Interviewer: The target is an HPr domain-containing protein from Paenibacillaceae, and the binder is a nanobody.
Target sequence: MSGIGTKEIIDINRTASGFESSIVLHAGGRCIDVKSILGLTVTLVRDECYTLEIHGPDEVDAAVALLDAFAAAGLRVRMK
Starting nanobody sequence: EVQLVESGGGLVQAGESLRLSCAASGSKYELKEMGWYRQPPGKQREGVAAIMSDGNIIYAESVKGRFAISKANAKNTVYLQMNSLRPEDTAVYYCKVETTPGGYWGQGTQVTVSS

The predicted pose of the binder on its target:
């Protein structure tokens, strides 16, 4: 069970979609728009640490919510 | 029931510093996220800084490099060190604390920065 499931992906995507800020996850060399469900279909594994980049008028609220959402999915994520 | 008491606000000139504190009391629950928000005159409340339970720190871009958030876990207190203050930092500053059942807001402390 190295990756995350469809439920976790949907929960993360729904959370991100509630904010005006841009929300980008850096996974290796890829940039993933967290508001794009198709972008989130890449395999994210629990033993990797990913980087979030968030910019916009609600960036602090977005960062708090997204860090919590990724942690709830068992993913290690840090702010850029 | 959590009670939050902010202190440290006041009137200062541009370029000066202030340190805000917010002491949390009365909680049966572990304090999770702690942060600072501000409401400038005539504008909506906006996030300033937050400390996550895992130690991650978040700053709004407008304050990055000038403000520093910290906490003293033994005192259930969060601080906001505000350096190089500008007139646009004028606002009522609120602390917010998240607990398992919900979030709590302080009453707010006025910060006024004159040129």
């Amino acid at each position: 069970m190295s990756g995350i499931g469809t439920k976790e992906i949907i929960d993360i995507n729904r959370t991100a979609s509630g904010f005006e800020s841009s929300i980008v996850l850096h996974a290796g060399g890829r940039c993933i728009d967290v508001k794009s469900i198709l972008g989130l279909t890449v395999t994210l594994v629990r033993d990797e640490c990913y980087t979030l980049e968030i910019h916009g008028p609600d960036e602090v609220d977005a960062a708090v919510a997204l860090l919590d959402a990724f942690a709830a999915a068992g993913l290690r994520v840090r702010m850029k | 029931e959590v009670q939050l008491v902010e202190s440290g606000g006041g009137l200062v000139q541009a370029g000066e510093s202030l340190r805000l504190s917010c002491a949390a009391s009365g909680s049966k629950y572990e304090l999770k996220e702690m942060g600072w928000y501000r409401q400038p005159p005539g504008k909506q409340r906006e996030g300033v800084a937050a400390i996550m339970s895992d130690g991650n720190i978040i700053y709004a871009e407008s304050v990055k490099g000038r403000f520093a958030i910290s906490k003293a876990n033994a005192k259930n207190t969060v601080y906001l060190q505000m350096n190089s203050l500008r007139p646009e930092d004028t606002a009522v500053y609120y602390c917010k604390v998240e607990t398992t059942p919900g979030g709590y807001w302080g009453q707010g402390t006025q910060v006024t920065v004159s040129s």
The structures and the binding outcomes discussed here all come from a structure prediction model; none of them has been measured in an assay.

Interviewer: The first design puts tyrosine in place of Met52, counting straight along the chain. Met52 lies in the binder's CDR2 and packs against the target's Val64 and Leu67. May I ask whether this variant binds the target more or less avidly than the starting design?

Designer: Far less avidly, by prediction, so the starting design remains the incumbent. The model finds no placement it trusts for the tyrosine version, which leaves no new contacts to read. My inference is that a slim, flexible methionine suits this greasy patch better than a broad ring with a polar hydroxyl.

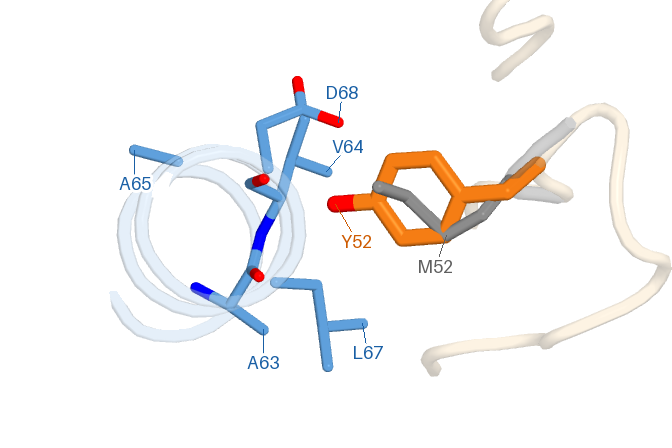
Tyrosine (orange) in place of Met52 (gray), laid onto the earlier design's pose near the target's Val64 and Leu67 (blue). Only one of the repeated predictions is pictured each time, with dashes for its possible hydrogen bonds; only those that persist from model to model count as bonds in the text.

Interviewer: Next, glutamine in place of Asn56, also in CDR2. The asparagine rests against the target's Leu67. Is this substitution likely to hurt the interaction?

Designer: No, it is predicted to help, and glutamine at 56 is carried forward in the new incumbent. Its side chain hydrogen-bonds to the target's backbone at Val77 and Met79 and lies against Arg78. Since this is the only substitution, the gain belongs to it. Glutamine carries the same amide as asparagine on a longer arm, which probably lets it reach that strand.

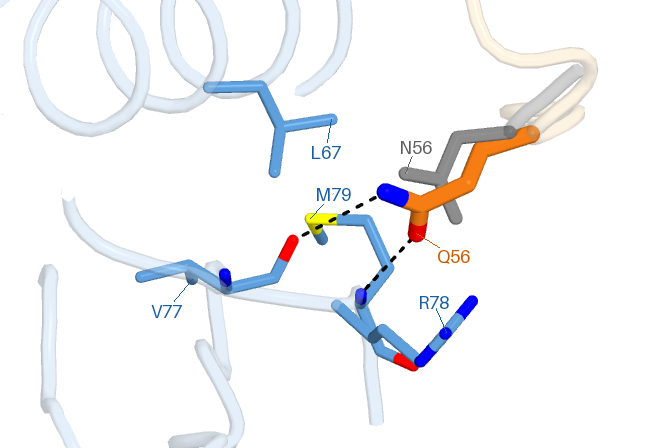
Glutamine in place of Asn56, with the target's Leu67, Val77, Arg78 and Met79.

Interviewer: Now three CDR2 substitutions together: phenylalanine in place of Ala50, phenylalanine in place of Met52, and arginine in place of Ile58. Ala50 only grazes the target's Val60 and Val64, Met52 sits on Val64 and Leu67, and Ile58 covers Val60, Ala63, Val64 and Leu67. I wonder what this does to recognition of the target.

Designer: Recognition is predicted to suffer badly, and the incumbent stays. Yet the new residues find plenty to touch. Phe50 packs on Val64, Phe52 spreads over Ala63, Val64, Leu67 and Met79, and Arg58 forms a salt bridge with the target's Glu59. The whole binder shifts, though, and the binder's Tyr37 loses its hydrogen bond to Asp61, while Gln56 loses its bond to Val77's backbone. The added bulk may be what displaces it, but the three changes can't be separated.

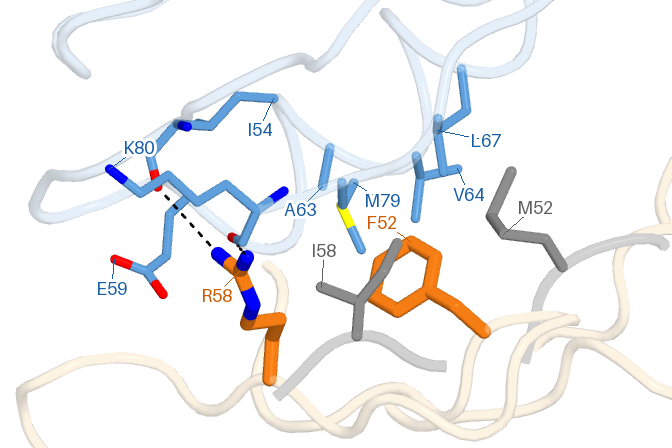
Arginine in place of Ile58 and phenylalanine in place of Met52, with the target's Glu59, Ala63, Val64, Leu67 and Met79.

Interviewer: The next design has glycine in place of Ala50, arginine in place of Gln56 and leucine in place of Ile58. That touches the grazing alanine, the glutamine bound to the Val77 and Met79 backbone, and the isoleucine on the helix. Does it cost us anything in binding to the target?

Designer: Yes, a large predicted loss, so the incumbent holds. The model again settles on no reliable placement. Without contacts to compare, I can't say which substitution is responsible.

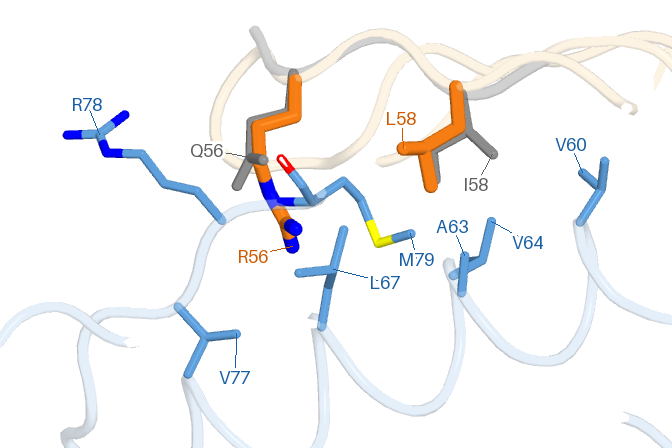
Leucine in place of Ile58 and arginine in place of Gln56, laid onto the earlier design's pose, with the target's Val64, Leu67, Val77 and Met79.

Interviewer: Moving to other loops: asparagine in place of Glu33 in CDR1, with glycine in place of Glu98 and alanine in place of Pro101 in CDR3. Glu33 sits close to the target's Asp68, negative facing negative, while the two CDR3 residues have no steady contact. Does this variant bind more or less avidly than the incumbent?

Designer: More avidly, according to the model, and all three substitutions are carried forward. Asn33 hydrogen-bonds to Asp68 and packs on Val64, and the binder's Lys32 now forms a salt bridge with Asp68. Gly98 and Ala101 still touch nothing steadily. Removing a negative charge beside Asp68 is a plausible reason, though the three changes share the credit.

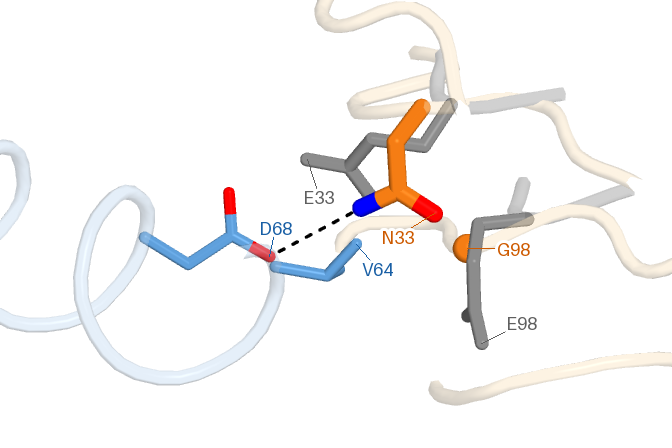
Asparagine in place of Glu33 and glycine in place of Glu98, with the target's Val64 and Asp68.

Interviewer: What about asparagine in place of Lys32, histidine in place of Asn33 and methionine in place of Ala50? Lys32 and Asn33 both hold the target's Asp68, Asn33 also packs on Val64, and Ala50 merely grazes the helix. Is this likely to hurt the interaction?

Designer: Yes, it is expected to hurt it severely, and the incumbent is unchanged. Asn32 touches nothing steadily, and His33 keeps Val64 but not Asp68. Met50 now packs on Val64. Leaving Asp68's charge without a partner may be part of the trouble, although the larger residue at 50 could matter too.

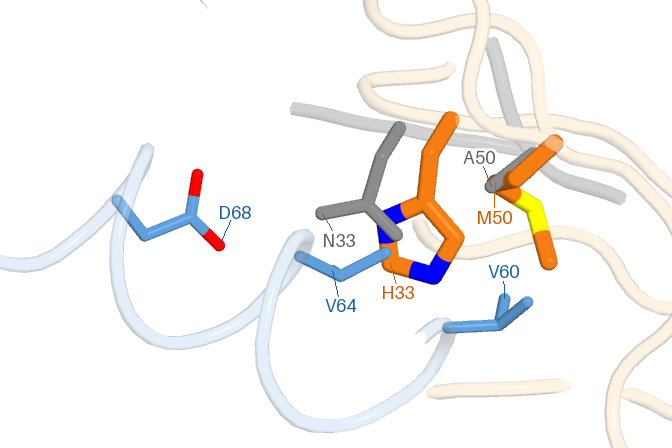
Histidine in place of Asn33 and methionine in place of Ala50, with the target's Val60, Val64 and Asp68.

Interviewer: A single substitution next: glutamate in place of Ile57 in CDR2, a residue with no steady target contact. What is its effect on how well the binder recognises the target?

Designer: Recognition is predicted to be essentially the same, so the substitution is not adopted. Glu57 makes no steady contact either. Even a change from greasy to charged seems to matter little where the side chain doesn't meet the target.

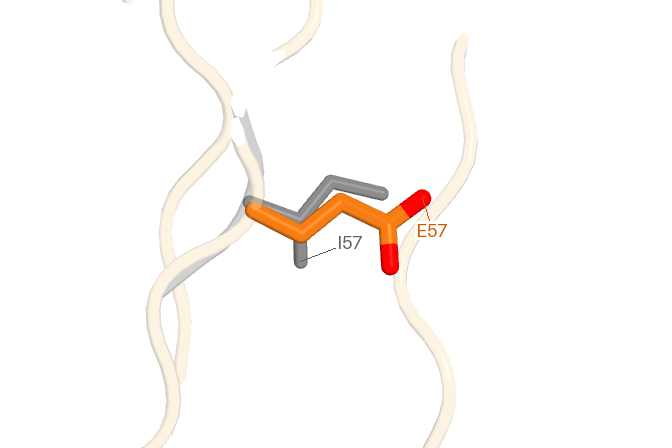
Glutamate in place of Ile57, with no target residue close enough to be drawn.

Interviewer: Then leucine in place of Gln56, valine in place of Ile58 and leucine in place of Tyr59. Gln56 holds the backbone of Val77 and Met79, Ile58 now packs on the target's Val60, Ala63 and Val64, and Tyr59 just grazes Glu59 and Val60. Does this cost anything in binding?

Designer: Yes, binding is predicted to weaken, and the incumbent stays. Leu56 packs on Leu67 instead, Val58 keeps Val60 and Ala63, and Leu59 only brushes Val60. A likely contributor is that leucine's side chain cannot form the hydrogen bonds glutamine makes, though the other two changes may play a part.

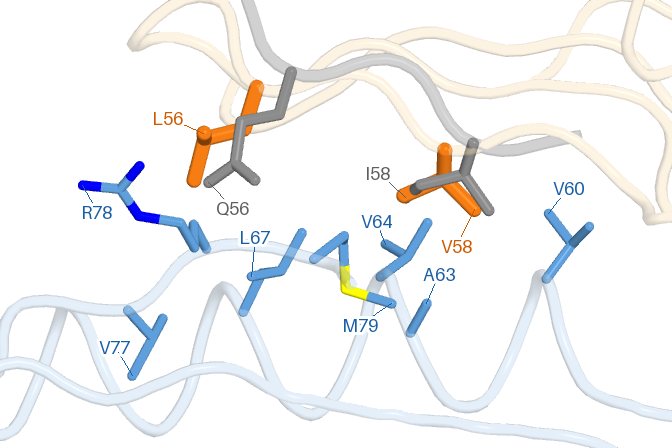
Valine in place of Ile58 and leucine in place of Gln56, with the target's Val60, Ala63, Leu67, Val77 and Met79.

Interviewer: Consider glycine in place of Asn33, proline in place of Ala50 and valine in place of Ile58. Those residues respectively bond to the target's Asp68, graze its Val60 and Val64, and pack on Val60, Ala63 and Val64. More avid than the incumbent, or less?

Designer: Far less, in the prediction, so nothing changes hands. Gly33 reaches nothing, Pro50 packs on Val60 and Val64, and Val58 keeps only Ala63. Lys32 also loses its salt bridge with Asp68, and Tyr37 lets go of Asp61. Glycine has no side chain to offer Asp68, which may explain some of the loss but not necessarily all.

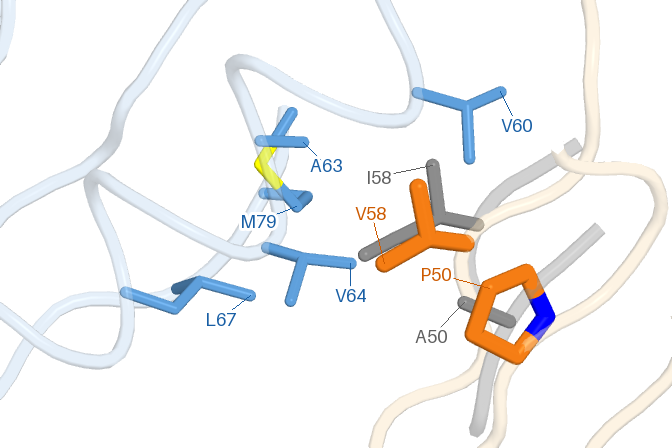
Valine in place of Ile58 and proline in place of Ala50, with the target's Val60, Ala63 and Val64.

Interviewer: Now glycine in place of Tyr29 and isoleucine in place of Leu31, both in CDR1 without steady contacts, plus alanine in place of Ile58, which packs on the target's Val60, Ala63 and Val64. Should we expect harm to the interaction?

Designer: No, it is predicted to stay about the same, and the incumbent is kept. Ala58 barely meets Ala63, and Asn33 loses its hydrogen bond to Asp68, while Gln56 gains contact with Leu67. It seems that the broad greasy contact from position 58 is worth less than it looks, unless the other changes compensate.

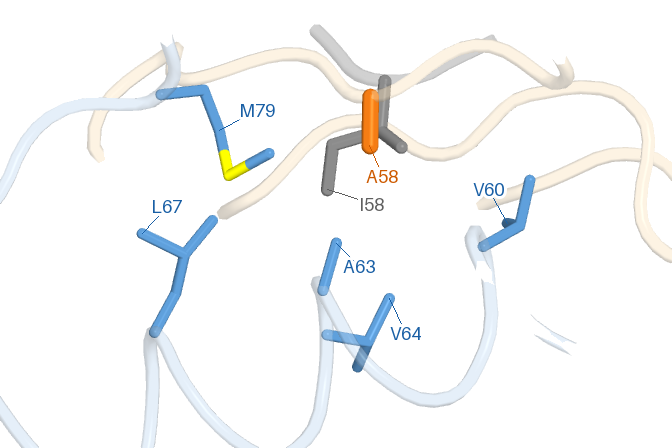
Alanine in place of Ile58, with the target's Val60, Ala63, Val64 and Leu67.

Interviewer: Next, arginine in place of Lys32, serine in place of Asp54 and leucine in place of Ile58. Lys32 pairs with the target's Asp68, Asp54 touches nothing steadily, and Ile58 lies on the helix. How does recognition fare?

Designer: It is predicted to suffer greatly, and the incumbent remains. Arg32 keeps the positive charge but makes no steady contact, and neither does Ser54. Leu58 actually covers more, packing on Ala63, Val64, Leu67 and Met79. The contacts don't account for so large a drop; they only suggest that extra greasy coverage at 58 is no rescue.

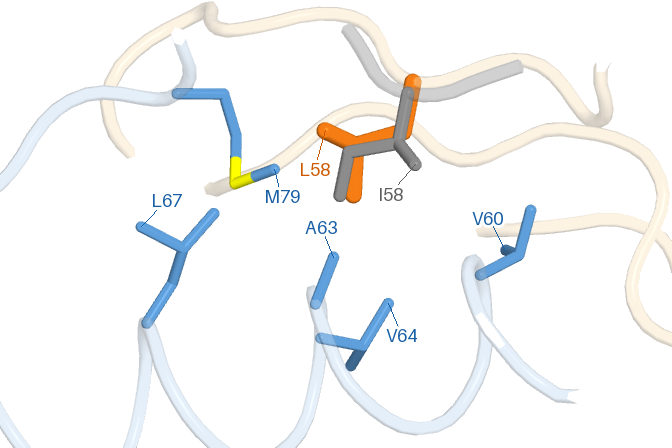
Leucine in place of Ile58, with the target's Ala63, Val64, Leu67 and Met79.

Interviewer: And aspartate in place of Met52, tryptophan in place of Gln56 and glycine in place of Tyr59? Met52 packs on the target's Val64 and Leu67, Gln56 bonds to the strand's backbone, and Tyr59 only grazes the helix. Does that cost us binding?

Designer: Yes, a great deal is predicted to be lost, and the incumbent stands. No trustworthy placement emerges, so the contacts are unknown. A charged aspartate is a poor match for greasy Val64 and Leu67, but the blame can't be assigned among the three.

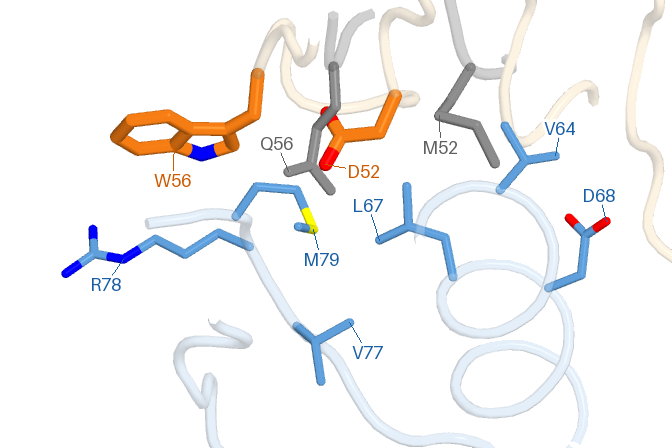
Aspartate in place of Met52 and tryptophan in place of Gln56, with the target's Val64, Leu67, Val77 and Met79.

Interviewer: Phenylalanine in place of Gln56 comes alone this time. The glutamine's side chain bonds to the target's backbone at Val77 and Met79 and lies on Arg78. Is the new variant more avid or less?

Designer: Much less avid, by prediction, and glutamine stays in the incumbent. Phe56 packs on Met79 and Lys80. Elsewhere, Asn33 loses both Val64 and Asp68, and Tyr37 loses its hydrogen bond to Asp61. Here the substitution stands alone, so the loss is its own. The likely reason is that a greasy ring can't replace the amide's hydrogen bonds.

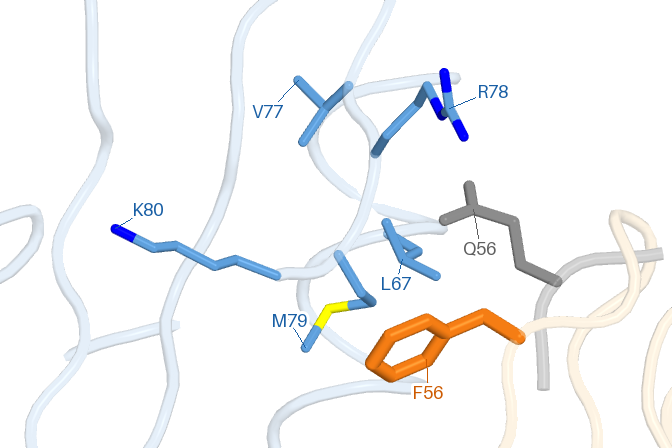
Phenylalanine in place of Gln56, with the target's Val77, Arg78, Met79 and Lys80.

Interviewer: Let's take phenylalanine in place of Ala50, arginine in place of Gln56 and valine in place of Ile58. Again that is the grazing alanine, the strand-binding glutamine and the isoleucine on the target's helix. Would this hurt the interaction?

Designer: Yes, it is predicted to weaken it, and the incumbent continues. Arg56 does hydrogen-bond to the target's backbone at Leu67 and Val77, Phe50 packs on Val64, and Val58 keeps Val60 and Ala63. But Lys32 and Asn33 both lose Asp68. That unanswered charge may outweigh the new contacts, though no single substitution can be blamed.

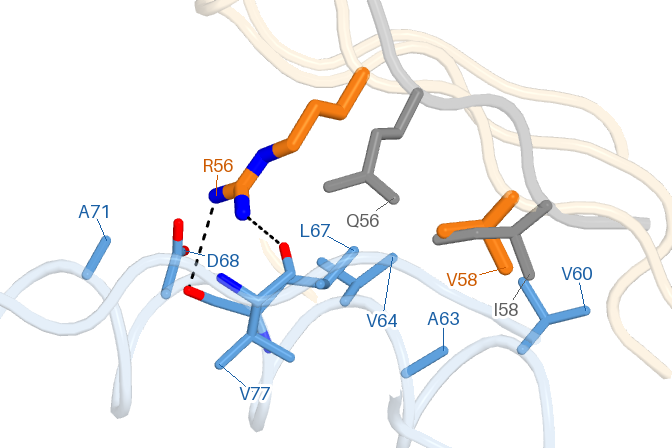
Valine in place of Ile58 and arginine in place of Gln56, with the target's Val60, Ala63, Leu67 and Val77.

Interviewer: Now tyrosine in place of Lys32, arginine in place of Asn33 and tyrosine in place of Ile58. The first two positions hold the target's Asp68, and the third packs on Val60, Ala63 and Val64. What happens to recognition?

Designer: It is predicted to suffer, so the incumbent is retained. On paper the contacts look rich: Arg33 forms a salt bridge with Asp68, and Tyr58 hydrogen-bonds to Ile54's backbone and packs on Glu59, Val60, Ala63 and Met79. Tyr32 touches nothing steadily. These contacts don't explain the loss.

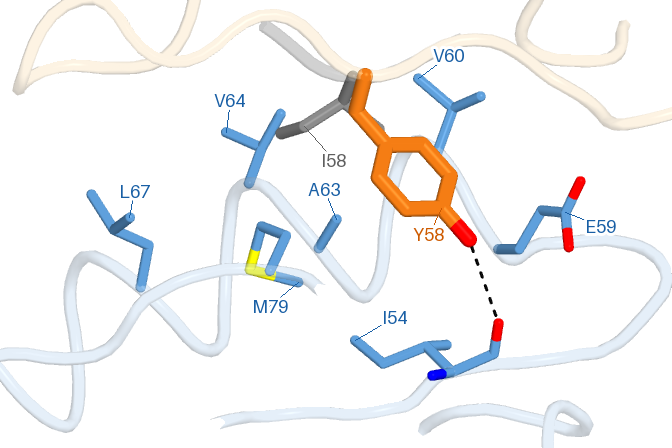
Tyrosine in place of Ile58, with the target's Ile54, Glu59, Val60, Ala63 and Met79.

Interviewer: A lone substitution again: isoleucine in place of Tyr59, which only grazes the target's Glu59 and Val60. Any cost in binding?

Designer: No cost is predicted; binding holds about level, and the incumbent keeps its tyrosine. Ile59 grazes the same two residues. With so little contact before or after, losing the aromatic ring appears to matter little.

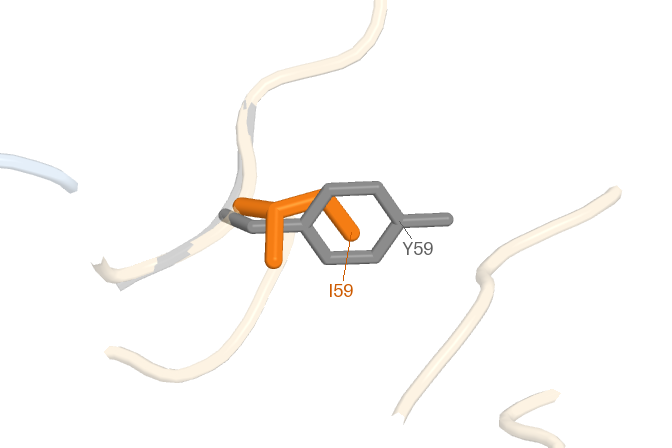
Isoleucine in place of Tyr59, with no target residue close enough to be drawn.

Interviewer: Next come glutamate in place of Ile57, proline in place of Ile58 and glutamate in place of Gly98, which restores the starting residue there. Positions 57 and 98 lack steady contacts, and Ile58 packs on the target's Val60, Ala63 and Val64. Is this more or less avid than the incumbent?

Designer: More avid, the model predicts, and all three are carried forward. Pro58 touches only Ala63, Gln56 adds Leu67, and Glu57 still meets nothing. Lys32 loses its salt bridge, and Glu98 sits near Asp68 with the same charge. Those contacts don't explain the gain. Glutamate at 57 was neutral alone, so proline, Glu98 or the combination is the likelier source.

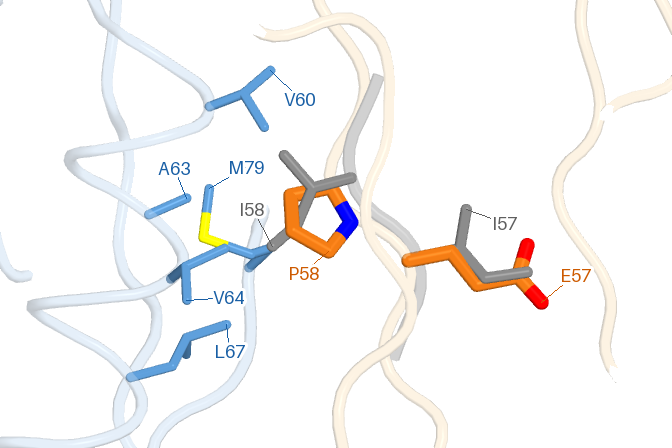
Proline in place of Ile58 and glutamate in place of Ile57, with the target's Val60, Ala63, Val64 and Leu67.

Interviewer: Then serine in place of Asn33, serine in place of Ala50 and methionine in place of Tyr59. Asn33 hydrogen-bonds to the target's Asp68, while the other two only graze the helix. Is the interaction likely to be hurt?

Designer: Yes, it is predicted to weaken, and the incumbent stays. Ser33 just brushes Val64, and Ser50 and Met59 graze the same residues as before. Lys32 regains its salt bridge with Asp68, and Glu98 moves out of that charge's way, yet this isn't enough. Serine's shorter side chain losing the bond to Asp68 may contribute.

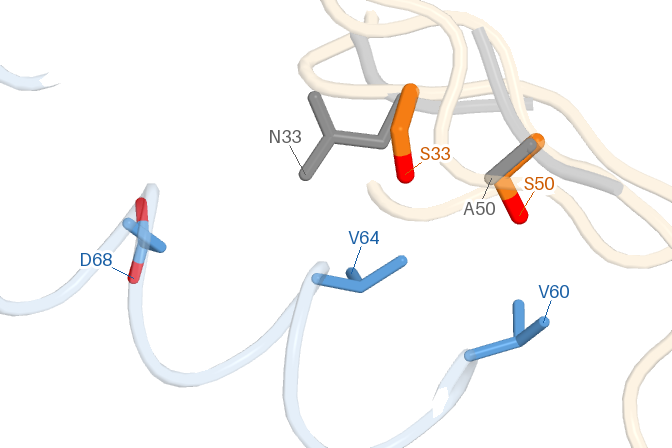
Serine in place of Asn33 and serine in place of Ala50, with the target's Val60, Val64 and Asp68.

Interviewer: Which design ends up as the overall best?

Designer: The one with glutamate at 57, proline at 58 and glutamate at 98, which also carries Asn33, Gln56 and Ala101. It is predicted to bind far better than the starting design, and the model is confident of its interface.
Final nanobody sequence: EVQLVESGGGLVQAGESLRLSCAASGSKYELKNMGWYRQPPGKQREGVAAIMSDGQEPYAESVKGRFAISKANAKNTVYLQMNSLRPEDTAVYYCKVETTAGGYWGQGTQVTVSS

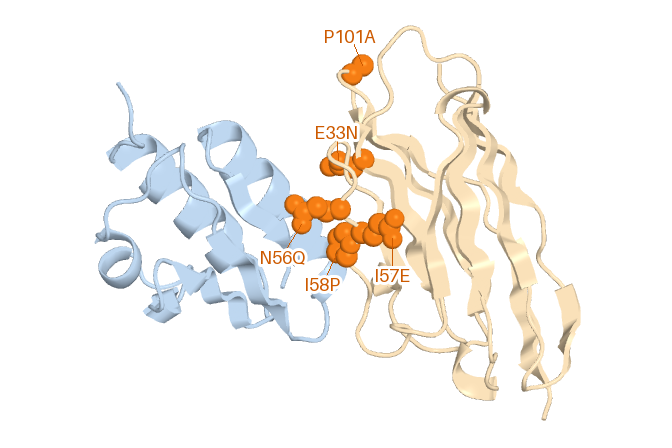
The whole final complex, with the target in pale blue, the binder in pale orange and the side chains that differ from the start as orange spheres.

Interviewer: So what does this target want from a binder?

Designer: The predictions favor a greasy, flexible side chain at 52, where methionine meets the target's Val64 and Leu67. Tyrosine alone does badly there, and phenylalanine and aspartate fail in company. At 56 they favor glutamine, long enough to hydrogen-bond to the backbone of Val77 and Met79. Phenylalanine alone is a poor swap, and designs with leucine, arginine or tryptophan also fall short.

Interviewer: And around Asp68?

Designer: A neutral, polar asparagine at 33 looks best, though it arrived with other changes. Designs with histidine, glycine, arginine or serine there all rank lower. Lysine at 32 is worth keeping, since every design replacing it does worse, but its salt bridge is no guarantee: the best design lacks it. Position 98 is unresolved, because glycine and glutamate each arrive in an improved design.

Interviewer: What about the rest of CDR2?

Designer: Keep 50 small. Alanine outlasts everything tried, including bulkier residues, glycine and serine, though never in isolation. At 58, more contact isn't better: proline appears in the best design and alanine in one that holds level, while those with leucine, valine, tyrosine or arginine lose ground. Positions 57 and 59 tolerate single changes. Tyr37 and Glu61, never altered here, hold the target's Asp61 and Glu59 in the final model, so they are sensible to leave alone. Above all, avoid adding bulk or grease just to gain contacts; the predictions repeatedly disfavor it.